# A helical minibinder against flagellar FliJ

The starting design was an 89-residue minibinder that laid two helices against a helical face of the flagellar protein FliJ from Betaproteobacteria. All structures and effects described here are computed predictions, unverified by experiment.

Target sequence: MNDTVVARPCWTVLTKKAEDKIALIQNELVQARSRLESLRTSEQRVQKMYDEYREGLIRGDAQSLGMRETMNQRQFMSQLLTLMQRIKTDIMYTENAIIGIKERLMLAERERIKMQTLADQNAQAVQREENKKDQRRMDALGVMQFNLKPQA

Starting binder sequence: GRRERRRRLRRERRETRAFMRFIRGKIRKEERQLAELEAEAAADGNPGSEEAQNRNPKRQPAQIFLRLFQQLYAQLAQQLADIEAYLAA

A model of the two together, with the target as the first chain:
């Protein structure tokens, strides 16, 4: 590309595009982390509820319980355990998704850095070419001013 | 016999009603939690963070537990209805 010495809008567009991609991935990571926090809160609540209910049953073991009451309690505990397993599975999947999002973010940041470096190199080349033009203009003006100055 | 079965069912009716009251209490607790979160989000356009408030980590857990308890309550209500039908006959 023989026009690398001029500032080109394509470098600005490419850099902005890379930055926009990173922002989208960062938002995806925030959403995944928020989901993980909700799942861990759910896990803590299920565990606490299970433990508290189990402790209440142990205290009640010295009391005679009817068959229906025992079945209702077992049904409740079983549903809490089933819910706990589903939550733990969802946590695992979300953690794995976060690992993948972080890898994509790393690659997008490498791409952004590459584009920024190329944009910086182009800007430096443009500045050097403008400096050469200014020097040639100053040289030409110096000759013209010499011919125009009165002789003392 | 029939008399023994009816005594057993009356005991089971009592136990089922007691457990339904326990589960209803759990339902009311989760409903209050969700109402508080909804009121907080509606009043809270700015305090704390706009996006962080929309991602409140307590909302989904409360919704999950509410659904669990509602489903259990419905199952117990059906069990109660069956017991009451036998006792009415």
């Amino acid at each position: 590309m023989n026009d690398t010495v001029v500032a080109r809008p394509c470098w600005t567009v490419l850099t902005k595009k890379a930055e926009d991609k990173i922002a989208l991935i960062q938002n995806e990571l925030v959403q995944a982390r928020s989901r993980l926090e909700s799942l861990r809160t759910s896990e803590q609540r299920v565990q606490k509820m299970y433990d508290e209910y189990r402790e209440g049953l142990i205290r009640g073991d010295a009391q005679s319980l009817g068959m229906r009451e025992t079945m209702n309690q077992r049904q409740f505990m079983s549903q809490l355990l089933t819910l706990m397993q589903r939550i733990k599975t969802d946590i695992m999947y979300t953690e794995n998704a976060i690992i993948g999002i972080k890898e994509r973010l790393m690659l997008a940041e490498r791409e952004r850095i590459k584009m920024q470096t190329l944009a910086d190199q182009n800007a430096q080349a443009v500045q050097r070419e403008e400096n050469k033009k200014d020097q040639r203009r100053m040289d030409a003006l110096g000759v013209m001013q010499f011919n125009l100055k009165p002789q003392a | 016999g029939r008399r023994e079965r009816r005594r057993r069912l009356r005991r089971e009716r009592r136990e089922t009603r007691a457990f339904m009251r326990f589960i209803r209490g759990k339902i009311r607790k989760e409903e209050r939690q969700l109402a508080e979160l909804e009121a907080e989000a509606a009043a809270d356009g700015n305090p704390g963070s706009e996006e962080a408030q929309n991602r409140n980590p307590k909302r989904q857990p409360a919704q999950i537990f509410l659904r669990l308890f509602q489903q259990l309550y419905a199952q117990l209500a059906q069990q109660l209805a069956d017991i009451e039908a036998y006792l009415a006959a």

At the centre, binder F19, F22 and I23 from helix 1 and F69 and L72 from helix 2 surrounded target F76. To one side, binder E12 and E15 met target R68. To the other, helix 2 ran past target M49 toward S34, presenting F65, P61 and P57.

## The rim and the aromatic core

The P57K variant was predicted to leave the binder less able to bind the target than the starting design. In helix 2, the proline had rested against target E37 at the rim. Lysine could in principle pair with that carboxylate, but the variant could not be placed reliably, so no such pairing could be established.

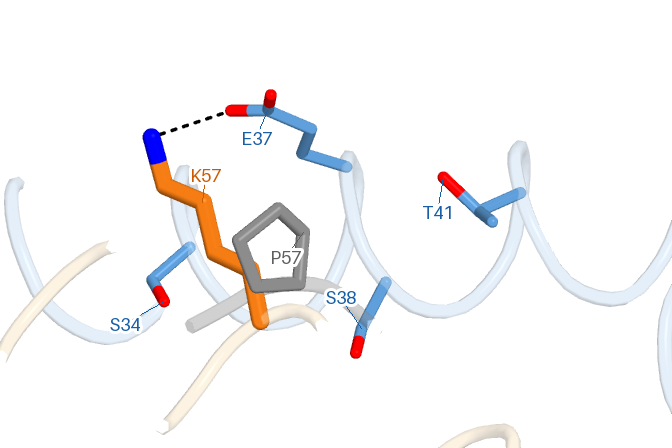
P57K beside target S34, E37, S38 and T41, with the old side chain gray, the new one orange and target residues blue. Only one of the repeated predictions is pictured each time, with dashes for its possible hydrogen bonds; only those that persist from model to model count as bonds in the text.

F69Y likely disfavored complex formation. This helix 2 ring had sat against target M49 and F76. The variant's position was uncertain, but a plausible cost was burying a hydroxyl among nonpolar side chains.

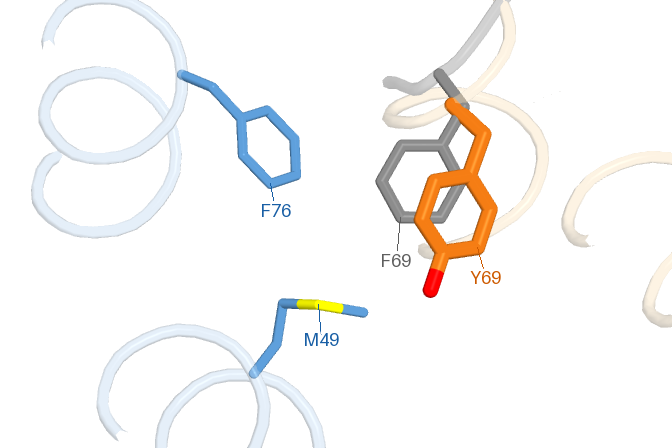
F69Y with target M49 and F76.

Relative to the running best, still the starting design, F65N was predicted to bind worse. The phenylalanine on helix 2 had spanned target R45, V46, M49 and L83. No dependable complex emerged, and a short, polar asparagine presumably could not cover that largely hydrophobic patch.

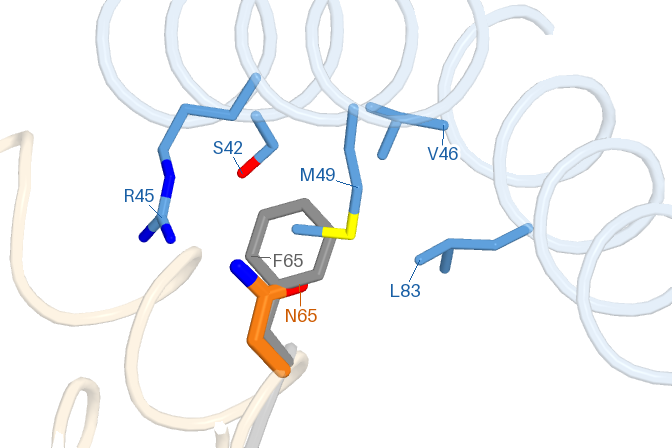
F65N laid onto the earlier design's pose, with target S42, R45, V46, M49 and L83.

The P57E variant was expected to be less able to bind. It put an acid where proline had touched target E37, and its docking was unresolved. Repulsion was conceivable, but since lysine had also fared worse, losing proline's shape or rigidity was the simpler inference in this background.

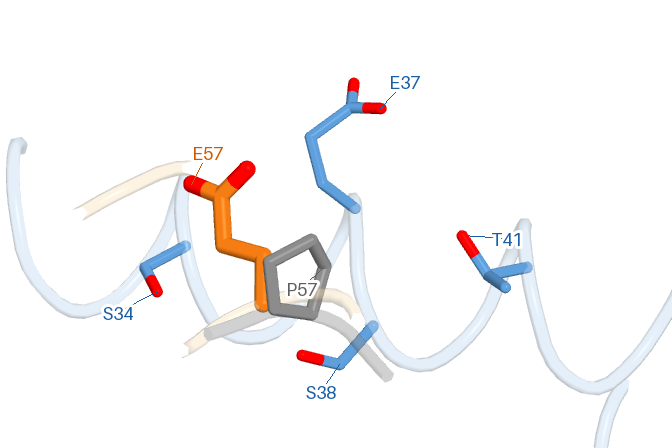
P57E with target S34, E37, S38 and T41.

F19L likely worked against complex formation. On helix 1, F19 had lain against target N72 and F76. Leucine kept the hydrophobicity but gave no trustworthy placement, suggesting that the ring's size or flat face mattered.

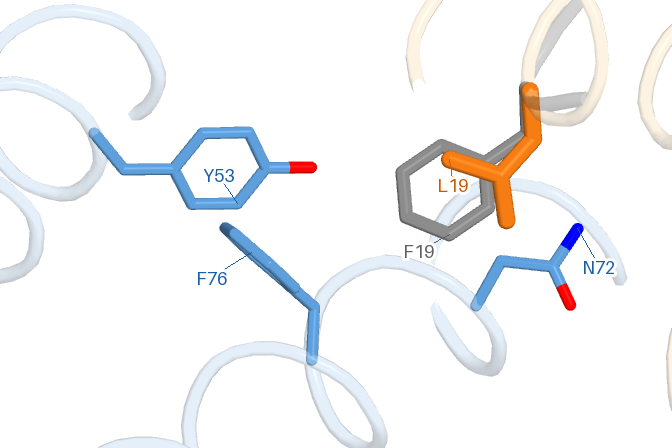
F19L laid onto the earlier design's pose, with target Y53, N72 and F76.

Compared with the running best, I23R was modelled as binding worse, so the starting design stood. One turn along from binder F19, the isoleucine had also touched target F76. The arginine's contacts were uncertain, though a long, charged side chain would seem a poor partner at this nonpolar spot.

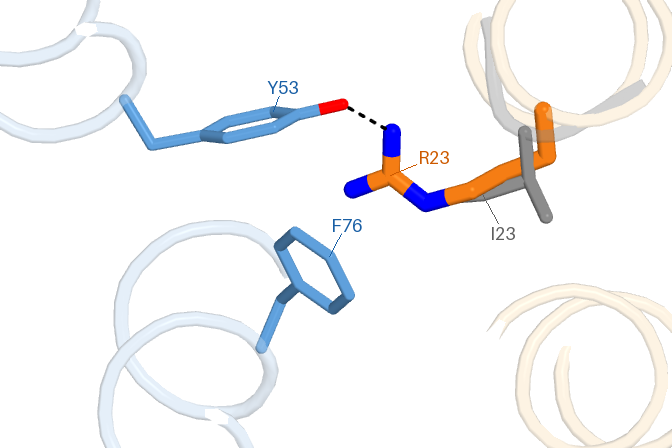
I23R with target Y53 and F76.

## Around target F76 and R68

The L72V variant was predicted to leave the binder far better able to bind, and it became the running best. Leucine on helix 2 had contacted target Q75 and F76, whereas valine touched only F76. Elsewhere, binder F19 gained target Y53 and Q73, binder L76 reached target N72, and binder L68 eased away from target Q79. The shorter side chain may have let the helices settle more comfortably around the central ring.

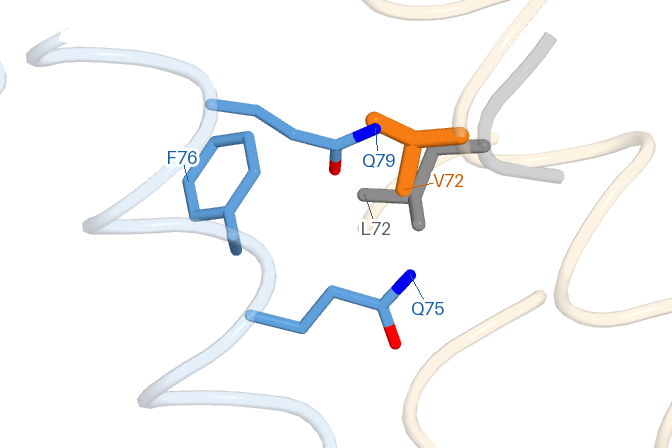
L72V with target Q75, F76 and Q79.

I23Y, made with V72 in place, likely disfavored complex formation strongly. Isoleucine had still been seated on target F76, and with tyrosine the binder had no well-defined position. Taken with the arginine result, this suggested a space suited to a compact, nonpolar residue.

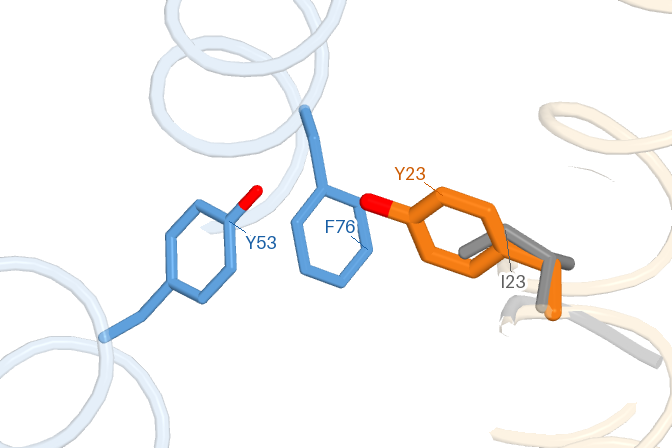
I23Y laid onto the earlier design's pose, with target Y53 and F76.

Relative to the running best, F19S was predicted to bind far worse. The ring now lay among target Y53, N72, Q73 and F76, and serine could hardly fill that space. The new geometry was unreliable, but as with leucine, the result pointed to a need for a broad aromatic surface.

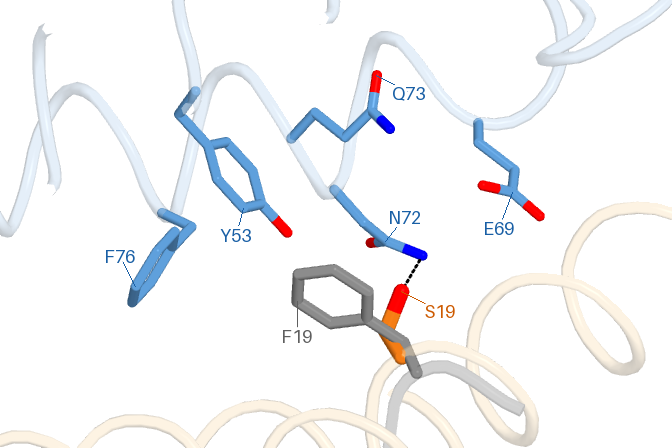
F19S with target Y53, E69, N72, Q73 and F76.

The E15R variant was expected to be less able to bind. The helix 1 glutamate had leaned on target E69 and hydrogen-bonded to its backbone. Arginine gave up those interactions and brought a positive charge close to target R68, which also lost its hydrogen bond with binder Q79. Repulsion and the missing bonds may both have contributed.

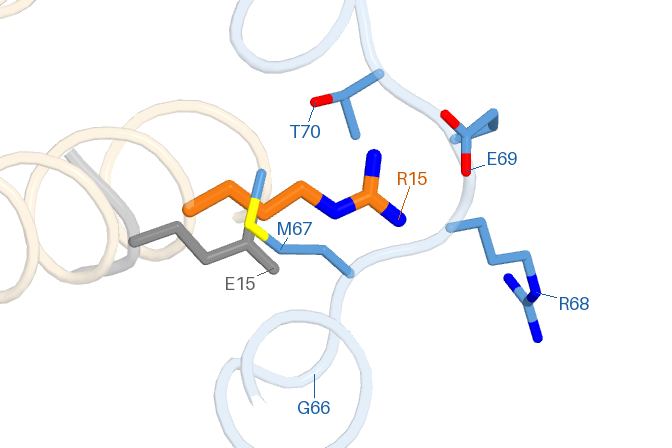
E15R with target G66, M67, R68, E69 and T70.

## The patch at target Q79, L80 and L83

L68I likely disfavored complex formation by a wide margin. On helix 2, leucine had only grazed target Q79, L80 and L83, and the isoleucine variant could not be docked with confidence. Such faint contacts did not explain so large an effect.

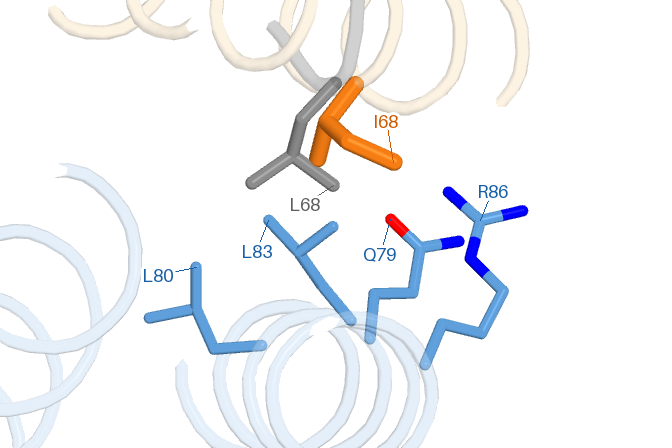
L68I with target Q79, L80, L83 and R86.

Against the running best, L68F was predicted to bind better, and it was carried forward with L72V. Phenylalanine pressed against target Q79, L80 and L83 and extended to F76. Binder I64 lost contact with target L83, as did binder L76 with target N72, but filling the space that leucine had left apparently outweighed those losses.

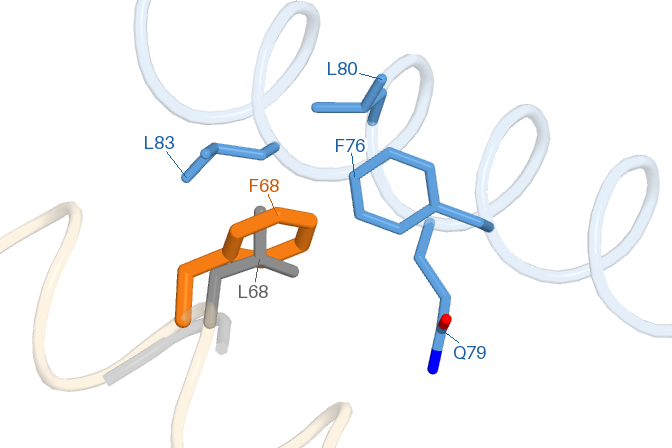
L68F with target F76, Q79, L80 and L83.

## Along the target helix from S34 to M49

The P61V variant was expected to leave the binder better able to bind, and the substitution joined the running best. Proline on helix 2 had touched target S38, T41 and S42, and valine kept S38 and T41. Nearby, binder N56 and Q60 gained hydrogen bonds to target S34 and S38 respectively, and binder P57 came back against target E37. Contacts between binder F19 and target Q73, and between binder F65 and target L83, were lost. Restoring a backbone NH may have let this stretch of helix lie more favorably along the target.

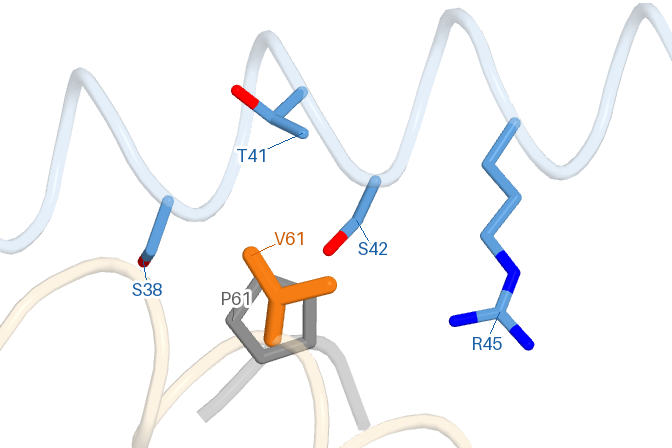
P61V with target S38, T41, S42 and R45.

P57K, tried in this new background, likely left complex formation about unchanged and was not kept. Proline had contacted target S34, E37 and S38. Lysine retained S34 and E37 and formed a salt bridge with the latter, while binder N56 lost its hydrogen bond to target S34. The gain and losses seemed to cancel, and the contrast with the earlier P57K result suggested that tolerance here depended on the rest of the interface.

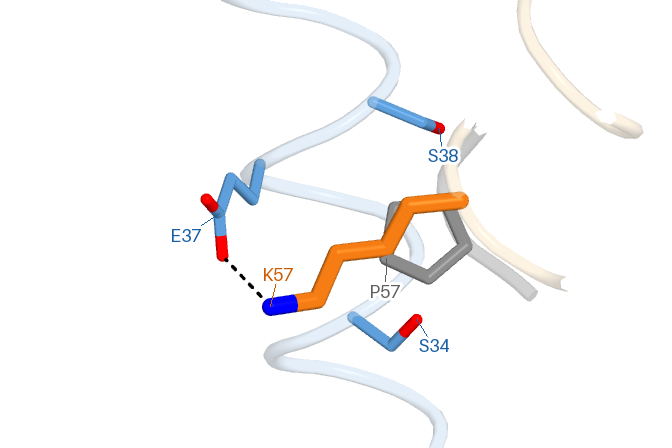
P57K with target S34, E37 and S38.

Relative to the running best, F65S was predicted to bind far worse. Phenylalanine had covered target S42, R45, V46 and M49, whereas the serine variant adopted a different pose, with S65 against target R110. Together with the asparagine result, this implied that the large hydrophobic ring helped hold the binder at its site.

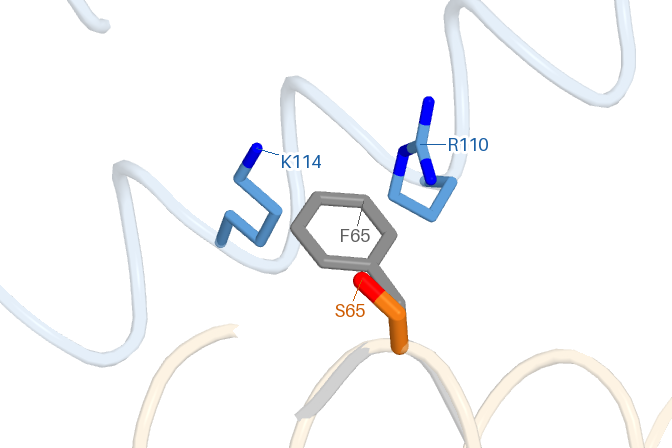
F65S with the old binder laid onto the new pose, beside target R110 and K114.

## The interface as a whole

The best design overall carried P61V, L68F and L72V. Its interface was modelled with confidence, and it was predicted to bind far better than the start.

Final binder sequence: GRRERRRRLRRERRETRAFMRFIRGKIRKEERQLAELEAEAAADGNPGSEEAQNRNPKRQVAQIFLRFFQQVYAQLAQQLADIEAYLAA

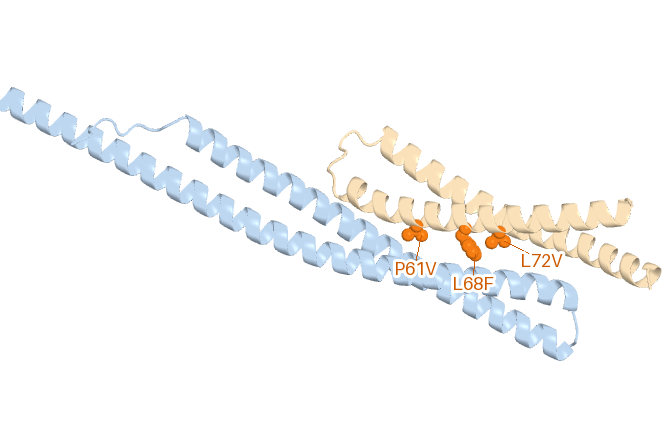
The final complex, with the target pale blue, the binder pale orange and the side chains changed by P61V, L68F and L72V as orange spheres.

The predictions favored a closely fitted hydrophobic collar around target F76: phenylalanine at binder positions 19, 68 and 69, with a compact isoleucine at 23 and valine at 72. Phenylalanine at binder position 65 extended this surface over target V46 and M49. Toward the rim, they favored valine over proline at binder position 61, accompanied by hydrogen bonds to target S34 and S38. Near target R68, they preferred glutamate to arginine at binder position 15. Binder E30 also paired with target R45, though it was never varied.

The predictions argued against shrinking the binder's rings at 19 or 65, adding a hydroxyl at 69, placing a bulky or charged residue at 23, or using isoleucine at 68. At binder position 57, proline remained the safer choice, with lysine tolerated only after the rest of the interface had improved.